A tryptophan sits at the middle of this site, a broad, flat aromatic side chain on one of the target's helices. The target is an RNA-dependent RNA polymerase, an enzyme that copies RNA from an RNA template, and the chain shown may be only one domain of it.

Target sequence: MIDVREFLSTYTEVHSFIMGIYAGLTEWRGIDSQILSNPDVQAELHYCYGGYILGTLLRWGIILMMGYKFFG

The binder is a 92-residue miniprotein.

Starting binder sequence: SKEAEYKFVLADIEILLLVARALLKVLKKKEKEAEEKGESEEKKEKIKRLIGKAEKIIEKLKEYKKKAKENIKAIAEALEYVQIPIVAIIIA

A model of the two together, with the target as the first chain:
């Protein structure tokens, strides 16, 4: 039986992580203050931070792969 | 809140340093290969110019890292101007 409190906490963590990934993929001037204002992000900030690192790394990974073709 | 903003800006700077240092390493390898292959002086000069640009970007990022805690918003905005030259080197 899944604990409702544990499920809701997990959902908040997932939401914050996804918001972080989105910010990392799309933000060139650092994380948008509107994203930091999200209640789930505020509640689970470390998950947003991890997502942001992942999203930013993915963005630069994509840019580098595209540039590799032009280098080569 | 302020500490959180700093952590995100610091993460941006560290990732950009990682990208810039990787780019410099690739450019130096390409310079060495160009010397070994006897590539044209024009091509070798282009590679040396790009290396210089990458080195300047790295130094600027190090400066921003030192200043980030006191000037979080200003440094975050300045990072856009650093990212554009990095993309330009990659495309070149």

The tryptophan is target W60. Around it lie more aromatic residues (W28, Y49, Y52, Y68, F71), aliphatic ones (I53, L57, I63, L64) and two arginines, R29 and R59. The binder met this surface with its first and third helices. In the starting design, binder L16, V19, Q83, I86 and V87 all packed against W60, F8 reached into a pocket lined by L36, L45 and Y52, and D12 hydrogen-bonded to Y52.

Treat every claim about binding here as a prediction: structures and outcomes alike were computed, not measured. Each round applied one or more substitutions to the best design so far, and a change was kept only if the result was predicted to be an improvement.

### Round 1: D12→L

This round replaced binder D12, on helix 1, with leucine. The D12→L variant's predicted grip on the target was far looser than before, so the starting design remained the best. D12 had packed on target Y52 and hydrogen-bonded to it. With leucine, the model no longer placed the binder reliably, so no new contacts can be read. A likely reason is that leucine's side chain cannot form a hydrogen bond.

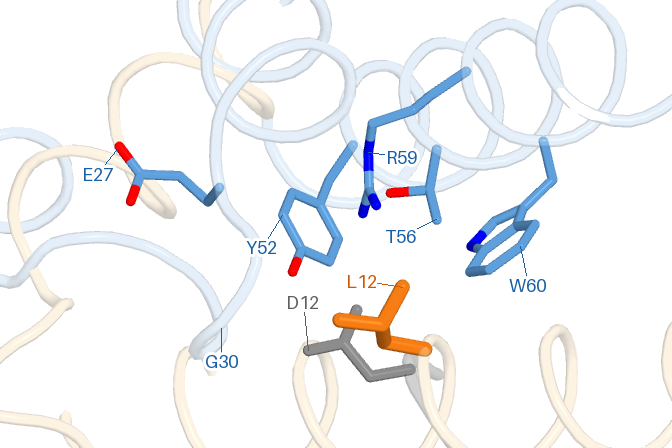
Close-up of D12→L laid onto the earlier design's pose, with the old side chain in gray, the new one in orange and target residues including Y52, R59 and W60 in blue. Only one of the repeated predictions is pictured each time, with dashes for its possible hydrogen bonds; the discussion ignores those that don't recur across predictions.

### Round 2: L23→W

Further along helix 1, binder L23 became tryptophan. Annotation for the binder: L23→W was predicted to make it bind the target far better, and W23 was carried forward. L23 had made no steady contact, whereas W23 packed on target L64, G67 and Y68. Nearby, V19 also reached L64, I90 reached I63, and the K30 side chain hydrogen-bonded to the backbone of F71. The large aromatic side chain probably helped by covering nonpolar surface that leucine had left open.

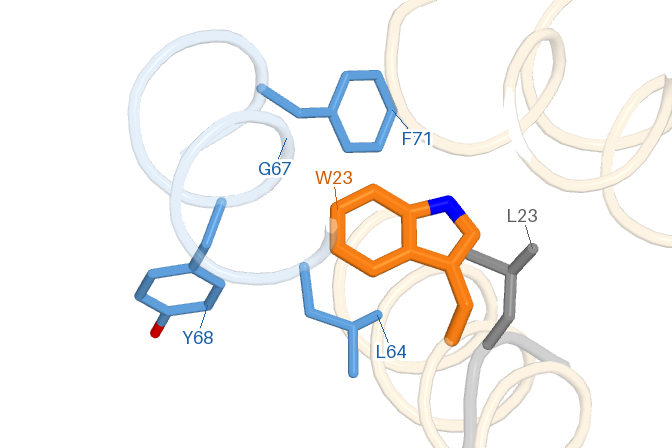
Close-up of L23→W with target L64, G67, Y68 and F71.

### Round 3: D12→V and L18→D

Two helix 1 substitutions were made together, D12→V and L18→D. For this double variant, the interface with the target was predicted to bind far worse, and the best design so far was kept. D12 had held its hydrogen bond to target Y52, while L18 had only grazed L57. The model again lost a dependable placement. Valine, like leucine, has no side-chain polar group to offer Y52, which may be part of the reason, but the new charge at position 18 could also have contributed.

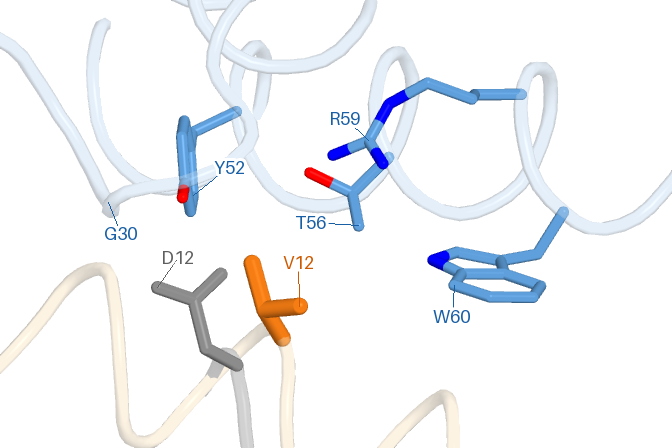
Close-up of D12→V laid onto the earlier design's pose, near target Y52, T56, R59 and W60.

### Round 4: K7→L and Q83→F

K7→L, on helix 1, was paired with Q83→F, on helix 3. Together they were predicted to be unfavorable for binding, and neither was kept. L7 still packed on target Y49 and added a hydrogen bond to it from the binder's own backbone. F83 still packed on W28 and W60 but lost two hydrogen bonds, one to the backbone of W28 and one to R59. Perhaps a bulky, nonpolar ring was a poor exchange for a polar side chain near charged R59, though the pair was not separated.

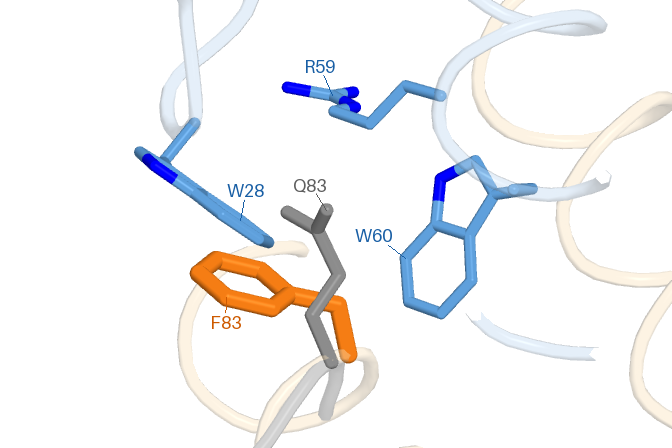
Close-up of Q83→F with target W28, R59 and W60.

### Round 5: E5→R and A92→L

E5→R, near the start of helix 1, was combined with A92→L, at the binder's far end. As a variant of the best design so far, this one was predicted to be about equally effective, and it was not adopted. E5 had brushed target L36 and A92 had brushed F71; neither replacement made steady contact. K30 also lost its hydrogen bond to the backbone of F71. The two positions lay at the margin of the interface, which may be why changing them mattered so little.

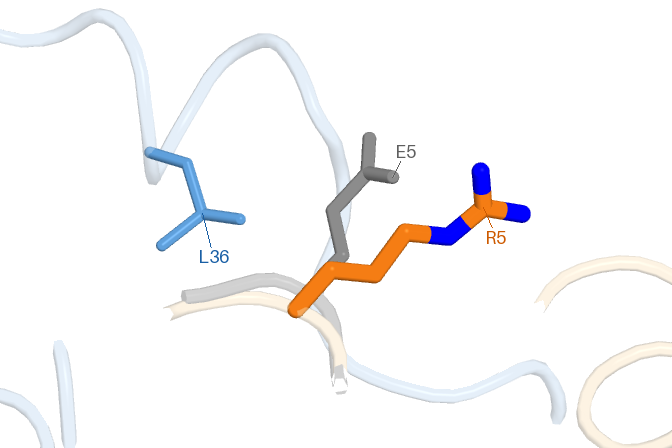
Close-up of E5→R beside target L36.

### Round 6: L18→F and Q83→A

Here L18→F, on helix 1, joined Q83→A, on helix 3. The variant's predicted grip on the target was neither clearly tighter nor clearly looser, so the best design so far stood. F18 found no steady contact. A83 kept its packing on target W28 and W60 but gave up both of Q83's hydrogen bonds, while E80 gained packing on W28. Those hydrogen bonds therefore may not be essential, unless another change made up for their loss.

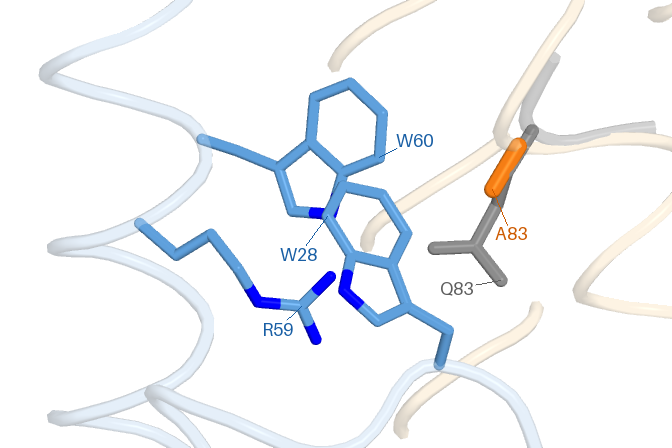
Close-up of Q83→A with target W28, R59 and W60.

### Round 7: D12→G and L18→N

This round paired D12→G with L18→N, both on helix 1. Annotation for the binder: the pair was predicted to make it bind the target far worse, and it was set aside. As in the earlier rounds at position 12, the modelled placement became unreliable, so the new contacts are unknown. Glycine has no side chain with which to replace D12's hydrogen bond to target Y52, a plausible cause, although L18→N came with it.

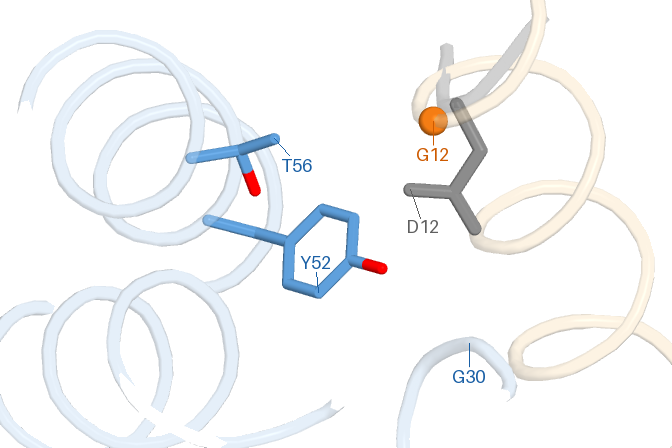
Close-up of D12→G laid onto the earlier design's pose, near target G30, Y52 and T56.

### Round 8: L18→K and I90→L

L18→K, on helix 1, was tried with I90→L, on helix 3. For this variant, the interface with the target was predicted to bind far worse, and the best design so far was unchanged. K18 made no steady contact. L90 kept target L64 but lost I63, and W23 lost its packing on L64 and G67. The loss of nonpolar contact around L64 offers a reasonable explanation, but the round cannot say which substitution caused it.

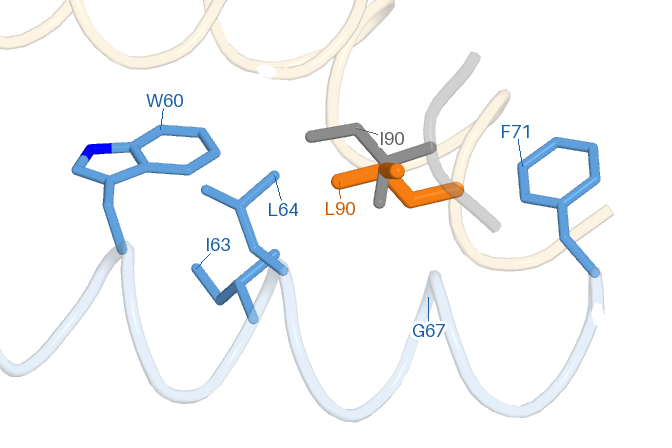
Close-up of I90→L with target W60, I63, L64, G67 and F71.

### Round 9: I72→P and E80→Y

Two helix 3 substitutions came together, I72→P and E80→Y. The pair was predicted to be favorable for binding, and both P72 and Y80 were carried forward. Position 72 made no steady contact before or after, so the contacts cannot show what proline contributed. E80 had formed a salt bridge with target R29; Y80 gave that up and packed on both W28 and R29. The aromatic ring may suit this surface better than a carboxylate, though credit belongs to the pair.

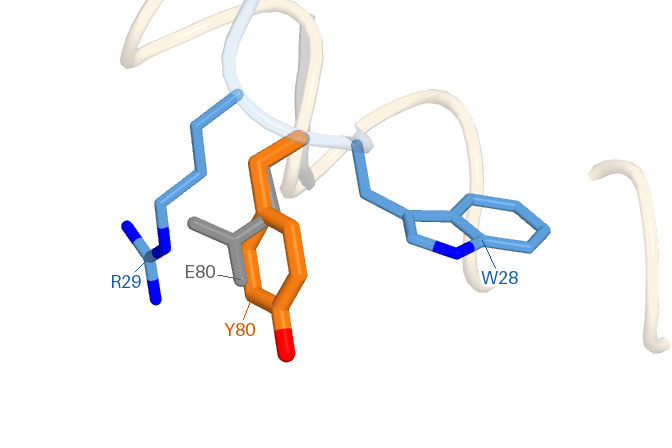
Close-up of E80→Y with target W28 and R29.

### Round 10: A11→M and K30→W

A11→M and K30→W both altered helix 1. As a variant of the best design so far, this one was predicted to be a weaker binder of the target, and neither substitution was kept. M11 held its packing on target Y49 and added I53. W30 exchanged F71 for Y68 and G72, and K29 gained a hydrogen bond to Y68. Against that, F8 lost L45. The contacts alone don't account for the result: more packing was not enough.

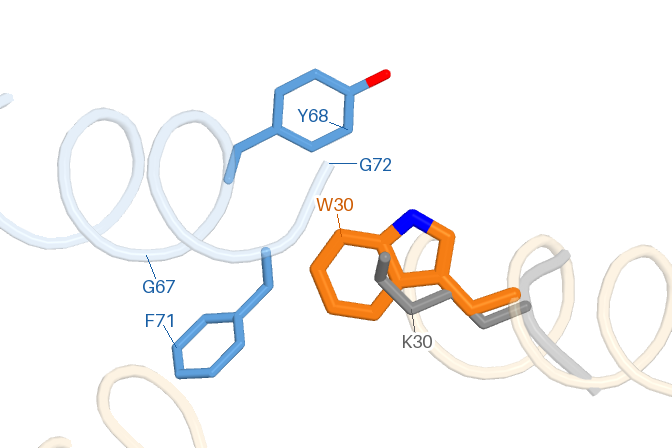
Close-up of K30→W with target G67, Y68, F71 and G72.

### Round 11: V19→A and I90→F

V19→A, on helix 1, was combined with I90→F, on helix 3. The variant's predicted grip on the target was far looser than before, and the best design so far remained. A19 kept target L64 but lost W60. F90 kept I63 and L64 and added W60, which I15 also reached. Alanine's smaller nonpolar surface may have left W60 less well covered at position 19, but phenylalanine could equally have been at fault.

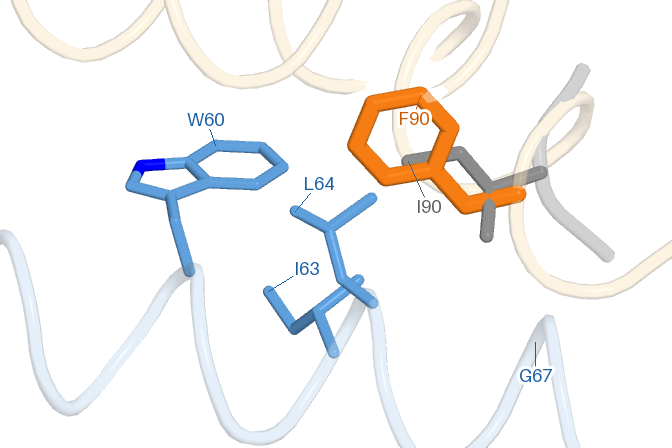
Close-up of I90→F with target W60, I63, L64 and G67.

### Round 12: L16→I and E77→G

L16→I, on helix 1, was paired with E77→G, on helix 3. Annotation for the binder: the two were predicted to make it bind the target about the same, and they were not adopted. I16 still packed on target W60, as one might expect of a side chain of equal size and similar character. G77 lost E77's salt bridge with R29 and merely grazed that residue, while V87 gained packing on I63.

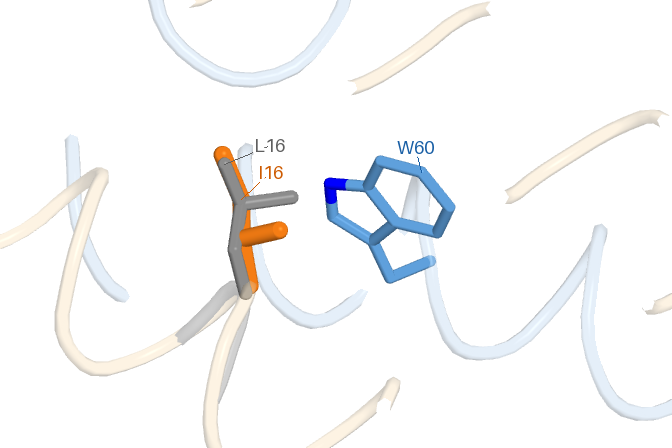
Close-up of L16→I beside target W60.

### Round 13: V19→R and W23→L

V19→R was tried with W23→L, which undid the substitution from round 2. For this variant, the interface with the target was predicted to bind far worse, and V19 and W23 both stayed. V19 had packed on target W60 and L64, and W23 on L64, G67, Y68 and F71. The model could no longer place the binder dependably. Putting a positive charge among nonpolar neighbors while removing a large aromatic ring is a likely recipe for trouble, but the shares cannot be divided.

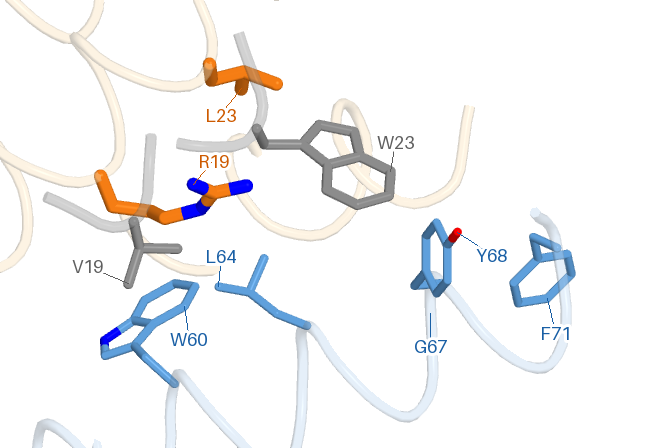
Close-up of V19→R and W23→L with target W60, L64, G67, Y68 and F71.

### Round 14: D12→Q and I15→V

D12→Q and I15→V changed two helix 1 positions. Together they were predicted to be unfavorable for binding, and D12 and I15 were retained. Q12 lost the hydrogen bond to target Y52 and only skimmed its neighbors. V15 kept T56 and L57, lost I53 and gained W60. A11 picked up Y52, while V87 lost W28. Glutamine is polar but lacks aspartate's negative charge, which may matter here; the shorter valine is a second possible cause.

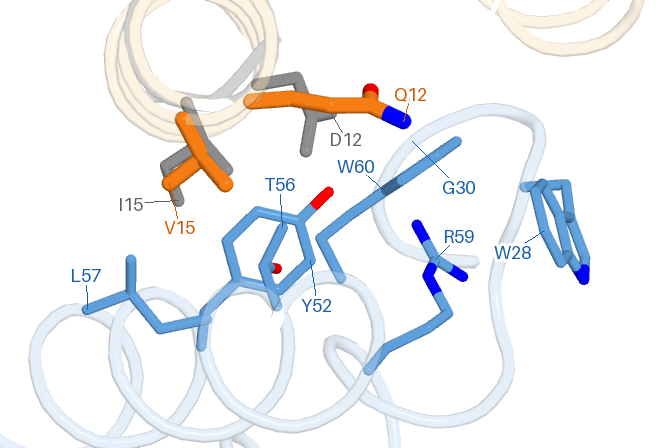
Close-up of D12→Q and I15→V with target residues including Y52, T56, L57 and W60.

### Round 15: K7→M

Binder K7, on helix 1, became methionine, with nothing else changed. As a variant of the best design so far, K7→M was predicted to be about as effective a binder of the target, so K7 was kept. Both side chains packed on target Y49, and M7 added a hydrogen bond to it from the binder's own backbone. The lysine's charge therefore seems dispensable here, probably because its flexible carbon chain does much the same packing as methionine's.

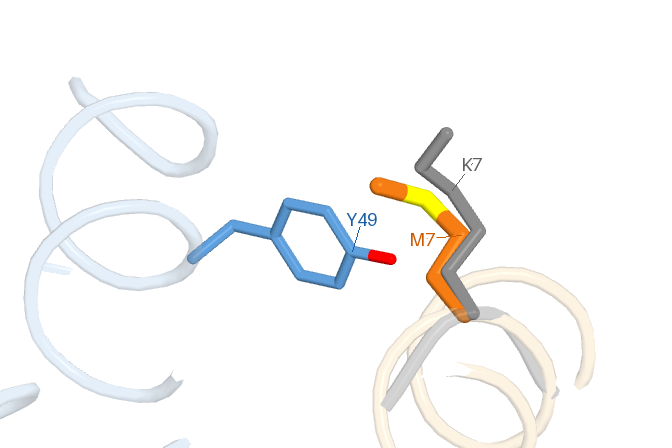
Close-up of K7→M beside target Y49.

### Round 16: E5→R and L16→K

E5→R returned, this time with L16→K, also on helix 1. The variant's predicted grip on the target was looser than before, and the best design so far was left alone. R5 only brushed target D32 and L36. K16 kept W60 and formed a salt bridge with E27, yet V87 lost W28. A charged group may pay a price for sitting beside nonpolar W60, even with an acidic partner nearby, though E5→R was not ruled out as a cause.

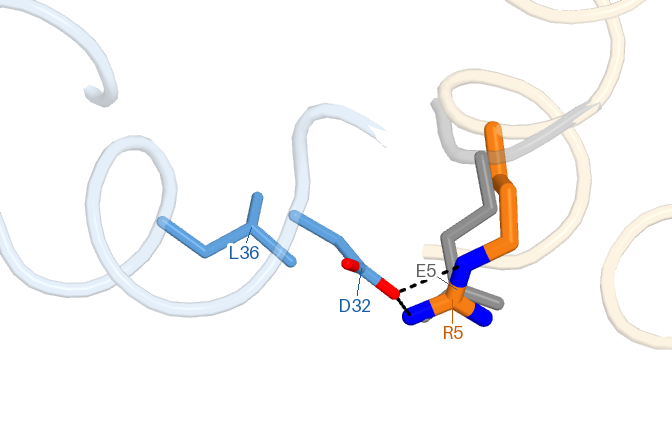
Close-up of E5→R with target D32 and L36.

### Round 17: V19→I and Q83→R

V19→I, on helix 1, accompanied Q83→R, on helix 3. Annotation for the binder: the pair was predicted to make it bind the target worse, and it was not adopted. I19 preserved packing on target W60 and L64. R83 kept its packing on W28 and W60 and its hydrogen bond to the backbone of W28, but the hydrogen bond to R59 gave way to two like charges close together. That repulsion is the likeliest reason visible in the contacts.

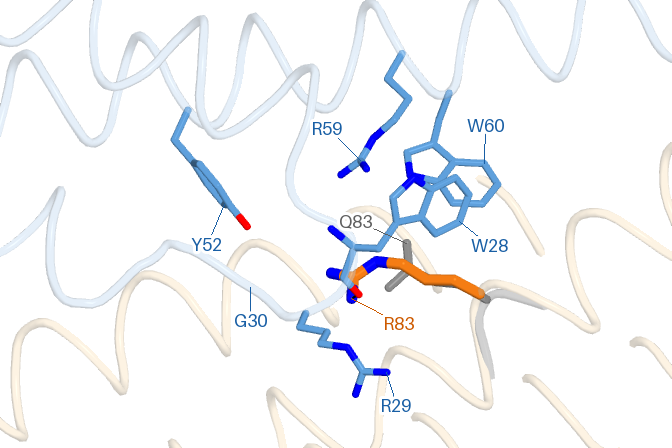
Close-up of Q83→R with target residues including W28, R59 and W60.

### Round 18: V87→I and I91→S

V87→I and I91→S changed two positions near the end of helix 3. For this variant, the interface with the target was predicted to bind better, and I87 and S91 were carried forward. I87 kept V87's packing on target W28 and W60. S91 packed on F71, where I91 had made no steady contact, while I90 lost I63. Isoleucine's slightly larger nonpolar side chain may suit the two tryptophans, but the benefit belongs to the pair.

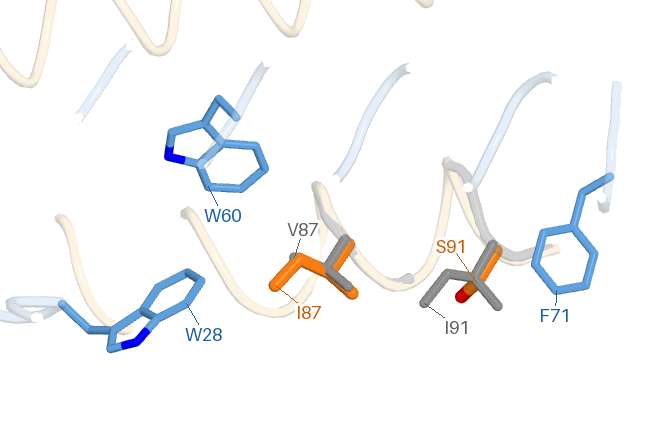
Close-up of V87→I and I91→S with target W28, W60 and F71.

### What this target wants from a binder

The last variant was the best overall, and was predicted to bind far better than the start. It carried W23, P72, Y80, I87 and S91.

Final binder sequence: SKEAEYKFVLADIEILLLVARAWLKVLKKKEKEAEEKGESEEKKEKIKRLIGKAEKIIEKLKEYKKKAKENPKAIAEALYYVQIPIIAIISA

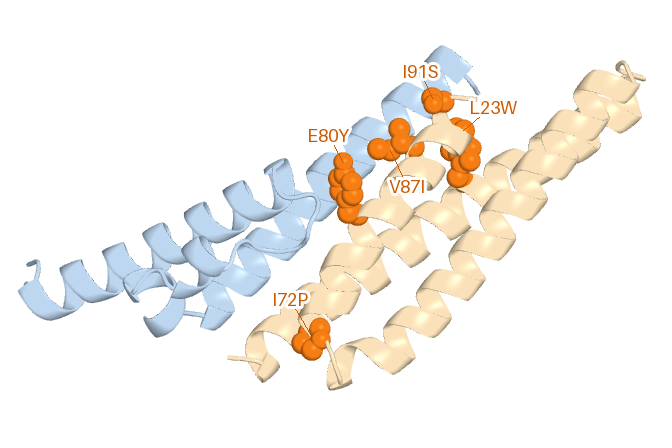
The whole final complex, with the target in pale blue, the binder in pale orange and the side chains that differ from the start as orange spheres.

The clearest lessons come from helix 1. The predictions favor aspartate at position 12, facing target Y52: leucine alone was far worse, and valine, glycine and glutamine all lost ground in company. They favor tryptophan at position 23, where it covers L64, G67 and Y68.

Around W60, the predictions favor nonpolar side chains. Position 16 accepted leucine or isoleucine, while lysine appeared in a weaker pair. Valine at 19 outlasted alanine, arginine and isoleucine, though each was tested alongside another change. Isoleucine at 90 likewise outlasted leucine and phenylalanine, with the same doubt. F8 and I86 also pack on the target, but were never varied.

Near W28 and the arginines, tyrosine at 80 and isoleucine at 87 came with improvements, each as half of a pair. At 83, glutamine is a sound choice and alanine looked tolerable; arginine brings a positive charge close to R59 and is best avoided. Position 7 needs packing on Y49 more than it needs a charge.

Above all, avoid giving up the polar partner of Y52 or placing charge against the nonpolar surface around W60. And don't judge a substitution by added contacts alone: round 10 gained several and was still predicted to be weaker.